Mutating a minibinder against a Saprospiraceae methyltransferase domain-containing protein

The binder covers a largely hydrophobic helix, the loop after it and an exposed strand edge, along with part of the amino terminus, on a methyltransferase domain-containing protein from Saprospiraceae bacterium. All structures and binding changes here are computed predictions, and none has been confirmed by measurement.

Target sequence: MIGSKVTWWDRLLSHFKEVHLTTVEGSPNPTLQVSLVQNRFQLSTENAIYSFDDLYLNFGLAFKQLKLPPNDSKFLLLGLGLGSVPFILEREHDAHYHTTAVEVDEAVIMLAARFTFPRLTQRIEVIHADAEIFVKTNEGQYDLIVVDLFLDDIVPPYFETQVGMLRLKKLLSSEGLLLINRLYRNGSDKKRTTAFYENIFCKVFSNARFLDVGGNWILVAGNGVSDSVLR

Starting minibinder, 86 residues: MEIKKLRIVFGLELSRDDEGRPLYTLIVDLYDEETGELLVRIRFSSNDPEEARRLFRSLRKHLGFKDEDIEPRIDFDEDLRRIFGV

Structure prediction before any mutation:
């Protein structure tokens, strides 16, 4: 049986300090830690927070500004993390999709299965695979694509290319919505993200927009995206 | 807030990829123990049988299932059972 051994005392204490739960070695990720903070499961490396339940505000804030697809839509999630994106969609938006999540690190998949999947009701298919390989070989059509791909703070290069963006465009259904998480914390992040947005993303998607969610941009585009999709 | 108890079912499939190479797919199904509904299906695929064996052992260790908790899938080959020690 899968589940976390989190006591009531752990939950109470988590409002005062970070309560460590487990450490595992990732591949390709470095050491991964799961902690309880403010009664939420947080996945982190030494230098980054990868997931934090409903406090994963990058997508929490983005979804509030968007008209999301109806329930039973097809959803492709590139980068599972601890499963915060499906968690937010279900908990805050009552969104239940036919979800395919692609994650390269089996340690991340196992942590999500231990700490997040027992708290979900939506159906999820998880594919252990490299996201570049998956999108190059996948023939599906998706109503929602979320790209949340980082190794440490580096975006895999394929997903910063015109070829990569054209491939994602081909995977979108006629009314499909694409969201891409980008760092926007410091001068280097801002320069890289702005360059990608202006020189590649906008060239592939004529209806490209971005949402500033504080420290990140969520790039928004897709087939049929219009002002009526953005709130 | 509701934490579900999940029942784990493990399966193993042999297929071929687009290039005709053997493809070993480990399937982990997580069922809601109360309702019997399938909630999560996890797929791990490899062309390398030693990598597939490593993944199986890792999944077994981290998800905590025993040999008697493993259910064969319809396509589960007897030789493949022997290869993975199932």
């Amino acid at each position: 049986m899968i589940g976390s051994k989190v006591t009531w005392w752990d939950r109470l204490l988590s409002h005062f300090k970070e309560v460590h739960l487990t450490t595992v070695e990732g591949s390709p990720n470095p050491t991964l830690q799961v902690s309880l903070v403010q009664n939420r499961f947080q996945l982190s490396t030494e230098n980054a927070i990868y997931s934090f339940d409903d406090l994963y505000l990058n997508f929490g804030l983005a979804f509030k500004q968007l008209k999301l697809p109806p329930n039973d839509s097809k959803f492709l999630l590139l980068g599972l993390g601890l499963g915060s994106v499906p968690f937010i969609l279900e908990r805050e938006h009552d969104a239940h999709y036919h979800t395919t999540a692609v994650e390269v690190d089996e340690a991340v998949i196992m942590l999500a299965a231990r700490f997040t999947f027992p708290r979900l009701t939506q159906r999820i298919e998880v594919i252990h695979a490299d996201a570049e390989i998956f999108v190059k070989t996948n023939e599906g059509q998706y109503d929602l694509i979320v790209v949340d791909l980082f190794l440490d703070d580096i975006v895999p290069p394929y997903f910063e290319t015109q070829v990569g963006m054209l491939r994602l465009k081909k995977l979108l259904s006629s009314e499909g919505l694409l969201l891409i998480n980008r760092l926007y914390r410091n001068g280097s992040d801002k320069k890289r993200t702005t360059a990608f947005y202006e020189n590649i993303f906008c060239k592939v998607f004529s209806n490209a927009r971005f949402l500033d969610v504080g420290g990140n941009w969520i790039l928004v585009a897709g087939n049929g995206v219009s002002d009526s999709v953005l709130r | 807030m509701e934490i579900k108890k999940l029942r784990i079912v493990f399966g193993l499939e042999l297929s071929r990829d687009d290039e005709g190479r053997p493809l070993y797919t480990l399937i982990v199904d997580l069922y809601d123990e109360e309702t019997g509904e399938l909630l999560v299906r996890i797929r791990f695929s490899s062309n390398d049988p030693e990598e597939a064996r490593r993944l199986f052992r890792s999944l077994r260790k981290h998800l905590g299932f025993k040999d008697e908790d493993i259910e064969p899938r319809i396509d589960f080959d007897e030789d493949l059972r022997r290869i993975f020690g199932v």

At the start, the binder's third strand pairs with the backbone of target Ile124, Val126 and His128, while its first helix lies against target Glu106 and Met110. Each mutant is made from the incumbent, the best design so far.

How does R43L/L55I/H62Q change binding to the target?

Result: It leaves predicted binding about as is, and the starting design stays. Binder Leu43 gives up arginine's salt bridge to target Glu125 but keeps the strand pairing, which suggests the bridge is dispensable. Binder Ile55 only grazes target Glu106, and Gln62 rests on target Met110 as histidine does.

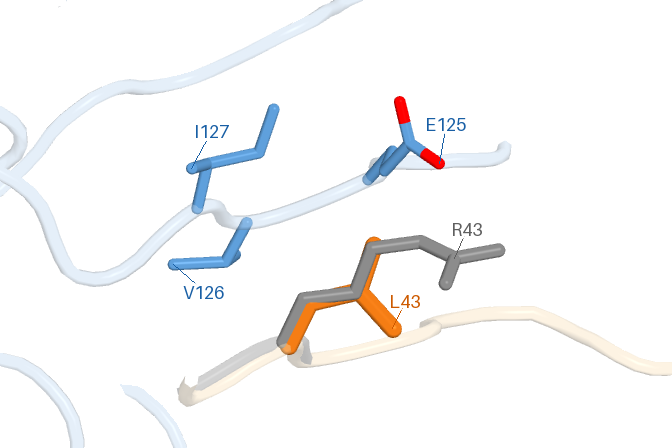
R43L beside target Glu125, Val126 and Ile127, with the old side chain gray, the new one orange and target residues blue. In every panel, a dashed line is a polar contact in that particular model; the discussion ignores those that don't recur across predictions.

Does K4R/L59A/H62E reduce the binder's affinity?

Result: No, it raises predicted affinity, and this mutant becomes the incumbent. Binder Arg4 keeps lysine's contacts with target Pro118 and Thr121 and adds a hydrogen bond to the Leu120 backbone. Binder positions 59 and 62 still touch target Met110. Arginine's extra hydrogen-bond donors may suit the target loop, though its effect is not isolated.

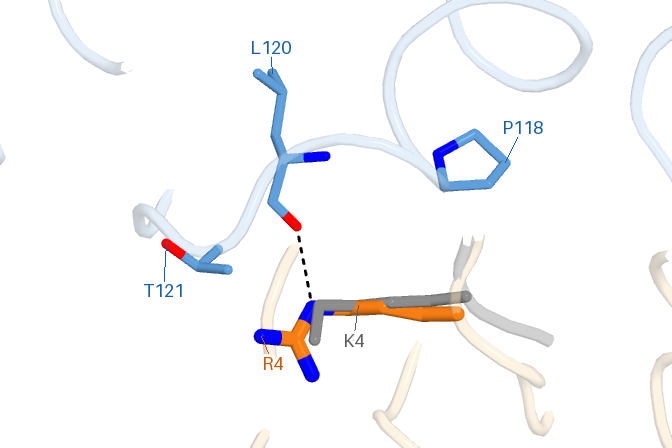
K4R beside target Pro118, Leu120 and Thr121.

Does E2K/L38W/R41K strengthen, weaken or preserve binding?

Result: Weakens, by this prediction, so the incumbent stays. Binder Trp38 gains packing and a backbone hydrogen bond with target Arg123, binder Lys41 keeps the strand pairing, and position 2 remains peripheral. These contacts do not explain the loss.

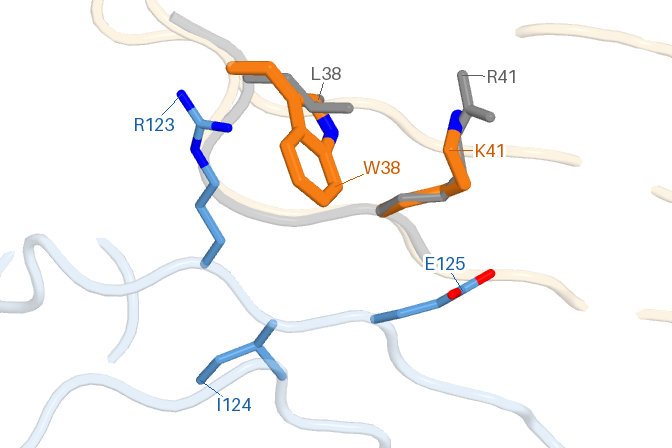
R41K and L38W beside target Arg123, Ile124 and Glu125.

Is S45P/G64N/D77N harmful or helpful to the complex?

Result: Helpful in the model, and all three mutations are carried forward. None of the old side chains steadily touches the target, and of the new ones only Pro45 brushes target His128. Elsewhere, binder Asp67 gains a salt bridge to target Arg114, so the benefit may be indirect, perhaps through loop shape.

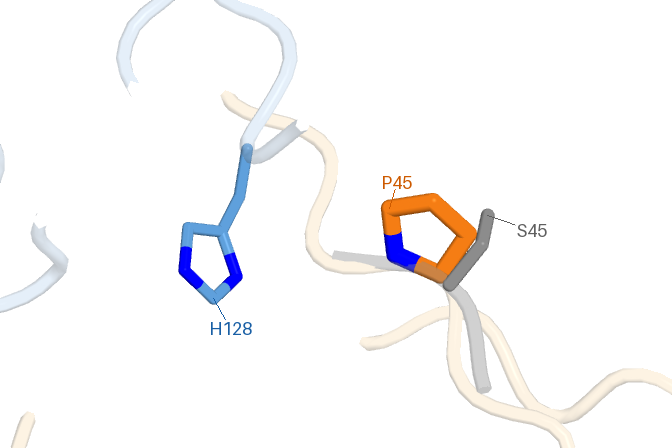
S45P beside target His128.

Does L30F/R43T/L55I help or hurt?

Result: It is predicted to hurt and is set aside. Binder position 30 moves from target Phe117 to Ile2 and Ala113, Thr43 loses the bridge to target Glu125, and Ile55 stays on target Glu106. New salt bridges form elsewhere, but binder Phe65 and Asp67 lose contacts with target Arg114, and binder Ile70 leaves target Pro118. The cost may be spread across these changes.

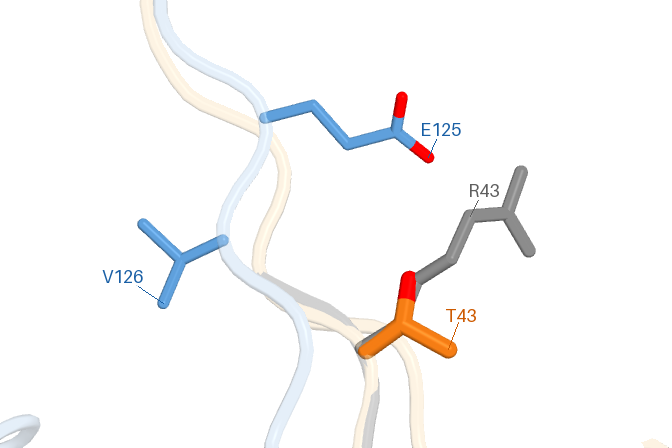
R43T beside target Glu125 and Val126.

Which binds more tightly, R4F/L39Y/E68H or the incumbent?

Result: Neither; they are predicted to be about equivalent, and the incumbent stays. Binder Phe4 loses the hydrogen bond to target Leu120, while binder Tyr39 settles against target Phe117 and Leu120 and bonds to the Phe117 backbone. Gain and loss may cancel. Binder position 68 makes little contact either way.

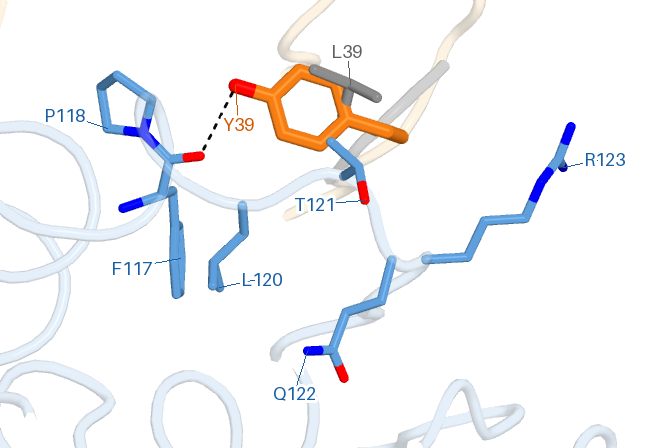
L39Y beside target Phe117, Pro118 and Leu120 through Arg123.

What does R43D/L55N/D67K do to binding?

Result: It severely erodes predicted binding and is dropped. The model cannot place this binder reliably, so its contacts are unknown. Charge repulsion is a plausible cause: binder Arg43 and Asp67 pair with target Glu125 and Arg114 in the incumbent, and both charges are now reversed.

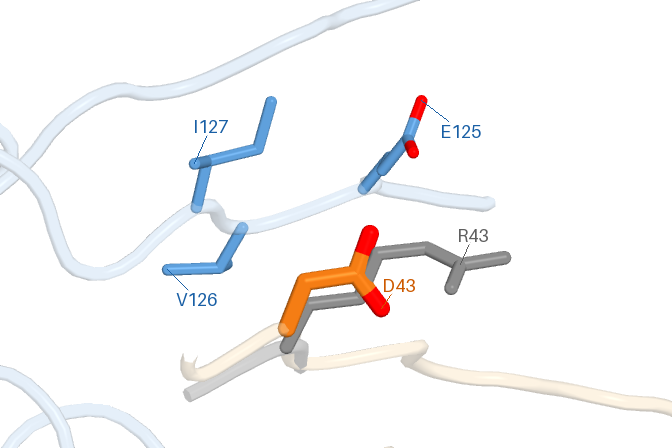
R43D beside target Glu125, Val126 and Ile127.

Does L30F/L55I/P72V lower affinity for the target?

Result: No, it raises computed affinity, and this mutant is the new incumbent. Binder Phe30 trades leucine's contact with target Phe117 for Ala113 and Pro118, a nonpolar patch suited to a ring. Binder Ile55 stays on target Glu106, and position 72 still makes no steady contact. Binder Glu62 shifts from target Met110 to the backbone of Ile2 and Gly3. Since L30F/L55I fares worse with R43T, the difference lies in keeping Arg43, adding Val72, or both.

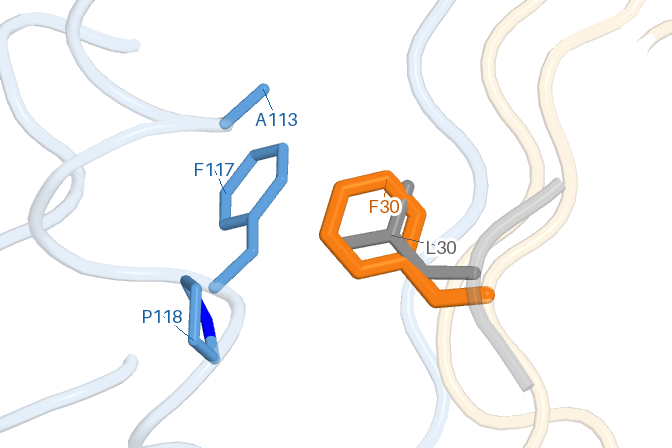
L30F beside target Ala113, Phe117 and Pro118.

Is E62H/D67Y/E68Y expected to strengthen, weaken or preserve binding?

Result: It is expected to weaken it, and the incumbent stays. The binder loses three acids and their polar contacts: Glu62 with the target's Ile2 and Gly3 backbone, Asp67 with target Val6 and Arg114, and Glu68 with target Lys5. Binder Tyr67 lies against target Val6 and Phe41 and bonds to Arg11, apparently too little compensation on this positively charged surface.

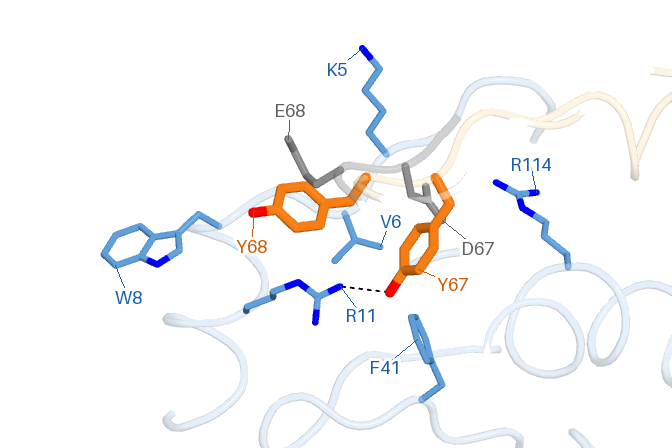
D67Y and E68Y beside target Lys5, Val6, Arg11, Phe41 and Arg114.

Is R4W/F30L/R41N helpful or harmful?

Result: Harmful, as modelled, so it is not kept. Binder Trp4 loses arginine's hydrogen bonds to target Pro118 and Leu120, and Leu30 returns to target Phe117. Binder Asn41 preserves the strand pairing, but Arg43 loses its bridge to target Glu125. Any of these could contribute.

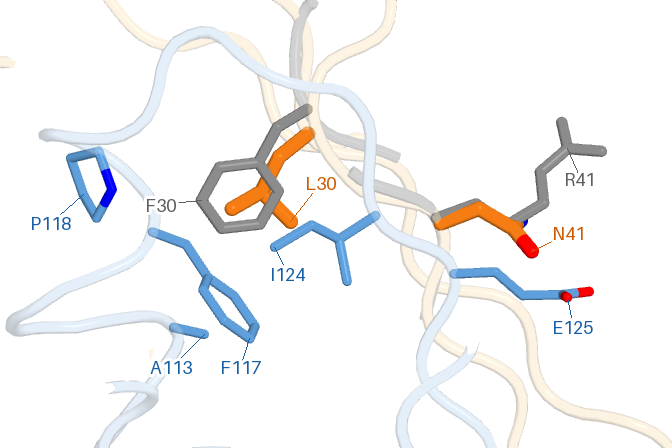
R41N and F30L beside target Ala113, Phe117, Pro118, Ile124 and Glu125.

Does R4W/P45K/E68F help or hurt?

Result: It hurts predicted binding, and the incumbent stays. Binder Trp4 again lacks the bonds to the target loop, Lys45 gives up proline's contact with target His128, and Phe68 exchanges the salt bridge to target Lys5 for packing against Trp8 and Arg11. The added aromatic contact seems not to repay the losses.

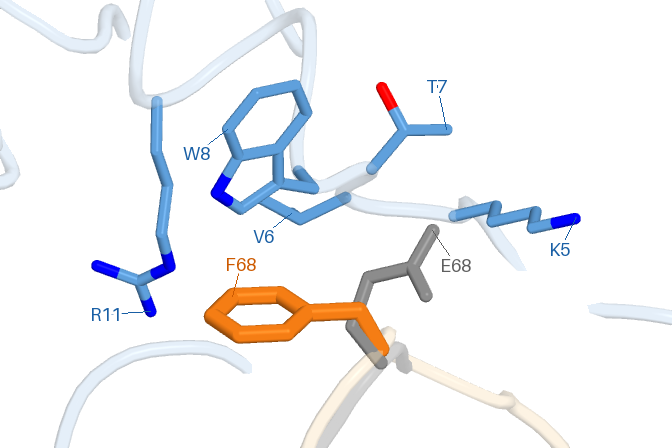
E68F beside target Lys5, Trp8 and Arg11.

Between V40Y/I55Y/E62K and the incumbent, which binds more tightly?

Result: The incumbent, by a wide predicted margin, so it stays. Binder Tyr40 still meets target Phe117, and Tyr55 reaches target His128 as well as Glu106. Binder Lys62 loses glutamate's backbone bonds to target Ile2 and Gly3, and binder Phe30 leaves target Pro118. The charge reversal, the bulky tyrosines or both may disturb the fit.

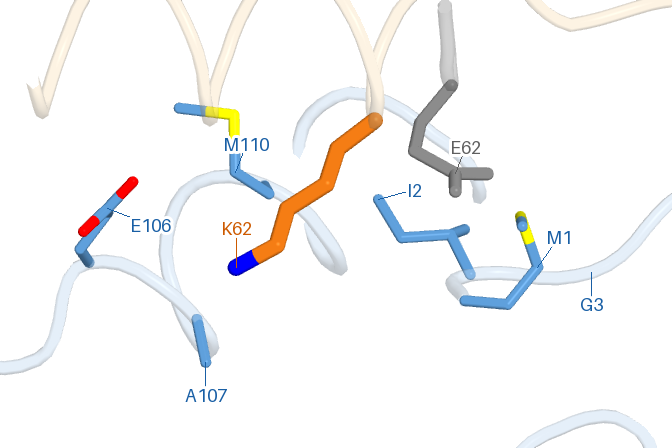
E62K beside target Ile2, Gly3, Glu106 and Met110.

How does L6A/I42S/D67E affect binding?

Result: It erodes modelled binding and is set aside. Binder Ala6 no longer reaches target Pro118, and Ser42 only skims isoleucine's hydrophobic seat on target Ile109, Phe117 and Val126. Binder Glu67 keeps aspartate's contacts, so lost nonpolar packing is the likelier cause.

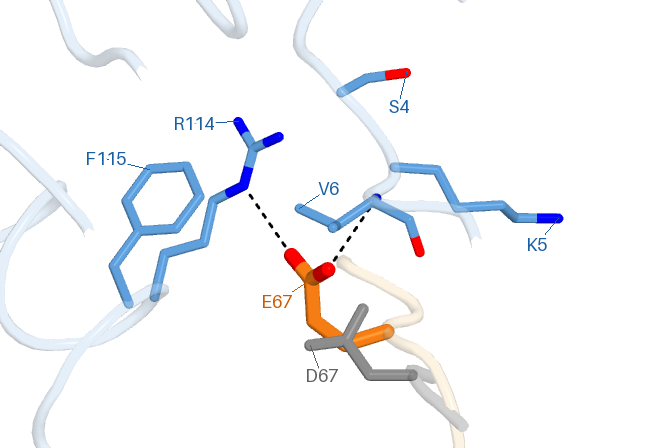
D67E beside target Lys5, Val6 and Arg114.

Does L6F/L39E/I42L reduce affinity?

Result: No, predicted affinity is about unchanged, and the incumbent stays. Binder Phe6 still covers target Pro118, and Leu42 holds target Ile109 and Val126, though not Phe117. Binder Glu39 leaves target Thr121 but keeps its strand pairing. Positions 6 and 42 appear to need hydrophobic bulk more than one exact shape.

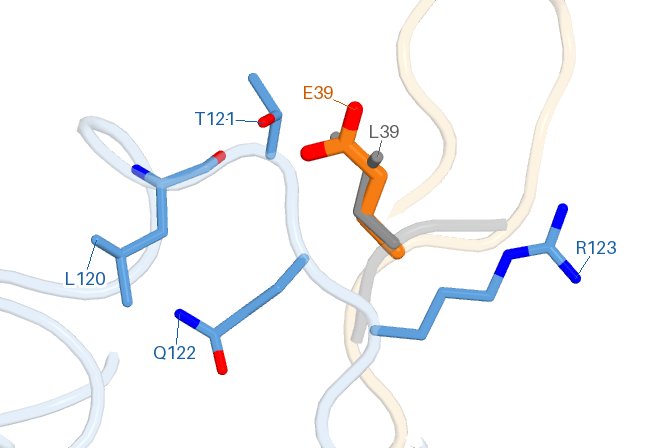
L39E beside target Leu120 through Arg123.

What is the best estimate for E62K/L63T/D67G: stronger, weaker or preserved binding?

Result: Much weaker, by this prediction, and the mutant is dropped. Binder Thr63 loses nearly all of leucine's packing against target Met110, Ala113 and Arg114, and Gly67 loses the bonds to target Val6 and Arg114. Binder Lys62 swaps its bonds to the target backbone for a salt bridge to target Glu106, which apparently cannot make up the difference.

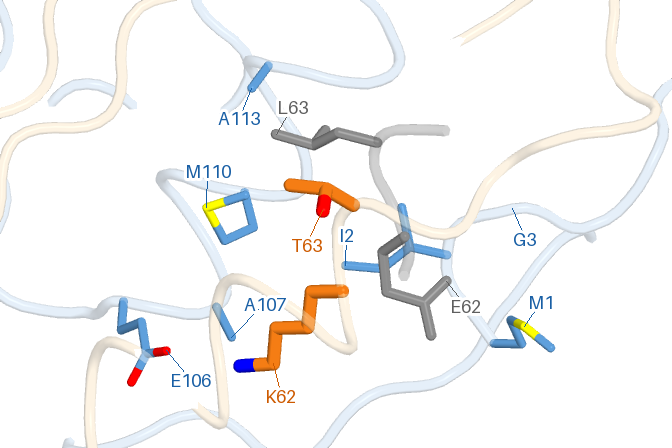
E62K and L63T beside target Ile2, Gly3, Glu106, Met110 and Ala113.

Is F30I/R43H/E62M harmful or helpful to the complex?

Result: Neither; it is roughly neutral in the model, and the incumbent stays. Binder Ile30 loses most of the ring's packing, while His43 replaces the salt bridge to target Glu125 with a hydrogen bond. Binder Met62 leaves the target's amino terminus to lie on Met110, Leu111 and Arg114, which may offset the losses.

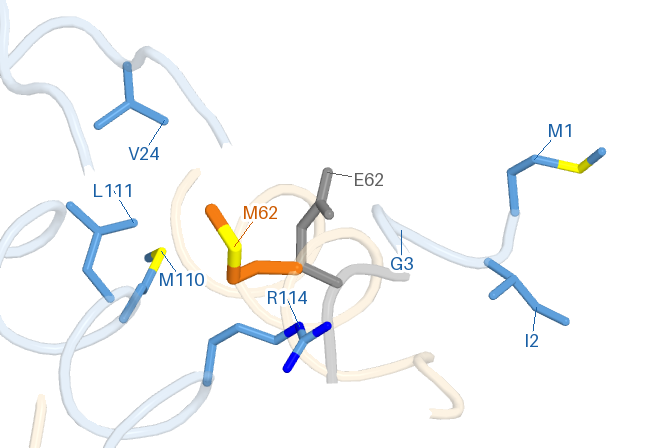
E62M beside target Ile2, Gly3, Met110, Leu111 and Arg114.

The best design overall is K4R/L30F/S45P/L55I/L59A/H62E/G64N/P72V/D77N. It is predicted to bind far better than the start, with a confidently modelled interface.

Final sequence: MEIRKLRIVFGLELSRDDEGRPLYTLIVDFYDEETGELLVRIRFPSNDPEEARRIFRSARKELNFKDEDIEVRIDFNEDLRRIFGV

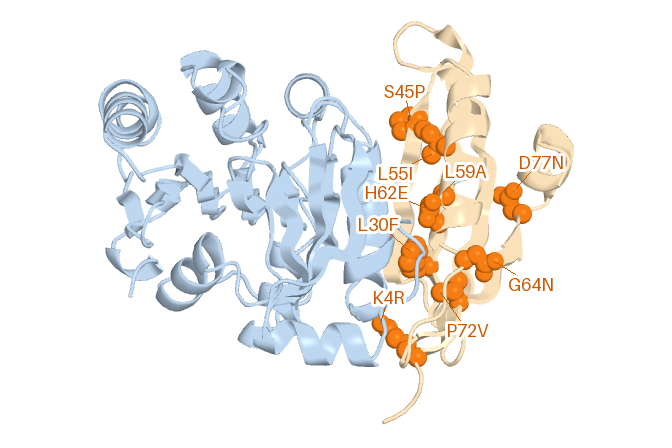
The whole final complex, with the target pale blue, the binder pale orange and side chains that differ from the start as orange spheres.

What does this target want from a binder? The predictions favor a strand that pairs with the target's edge through the backbone of binder positions 39, 41 and 43. Around it they favor substantial hydrophobic side chains: binder 6 and 30 on target Pro118, binder 40, 42 and 44 over target Ile109 and Phe117, and binder 63 on target Met110 and Ala113.

At the rim, the favored design places Arg4 against the target loop's backbone and Glu62 against its amino terminus. Binder Arg43, Arg54, Asp67 and Glu68 meet the opposite charges of target Glu125, Glu106, Arg114 and Lys5, respectively. Some uncharged replacements appear tolerable at 4, 43 and 62.

The predictions disfavor mutants that shrink binder 6, 42 or 63, reverse the charge at 43, 62 or 67, remove the acid at 67, or put tryptophan at 4. Because these mutations come in groups, each single-position preference remains an inference.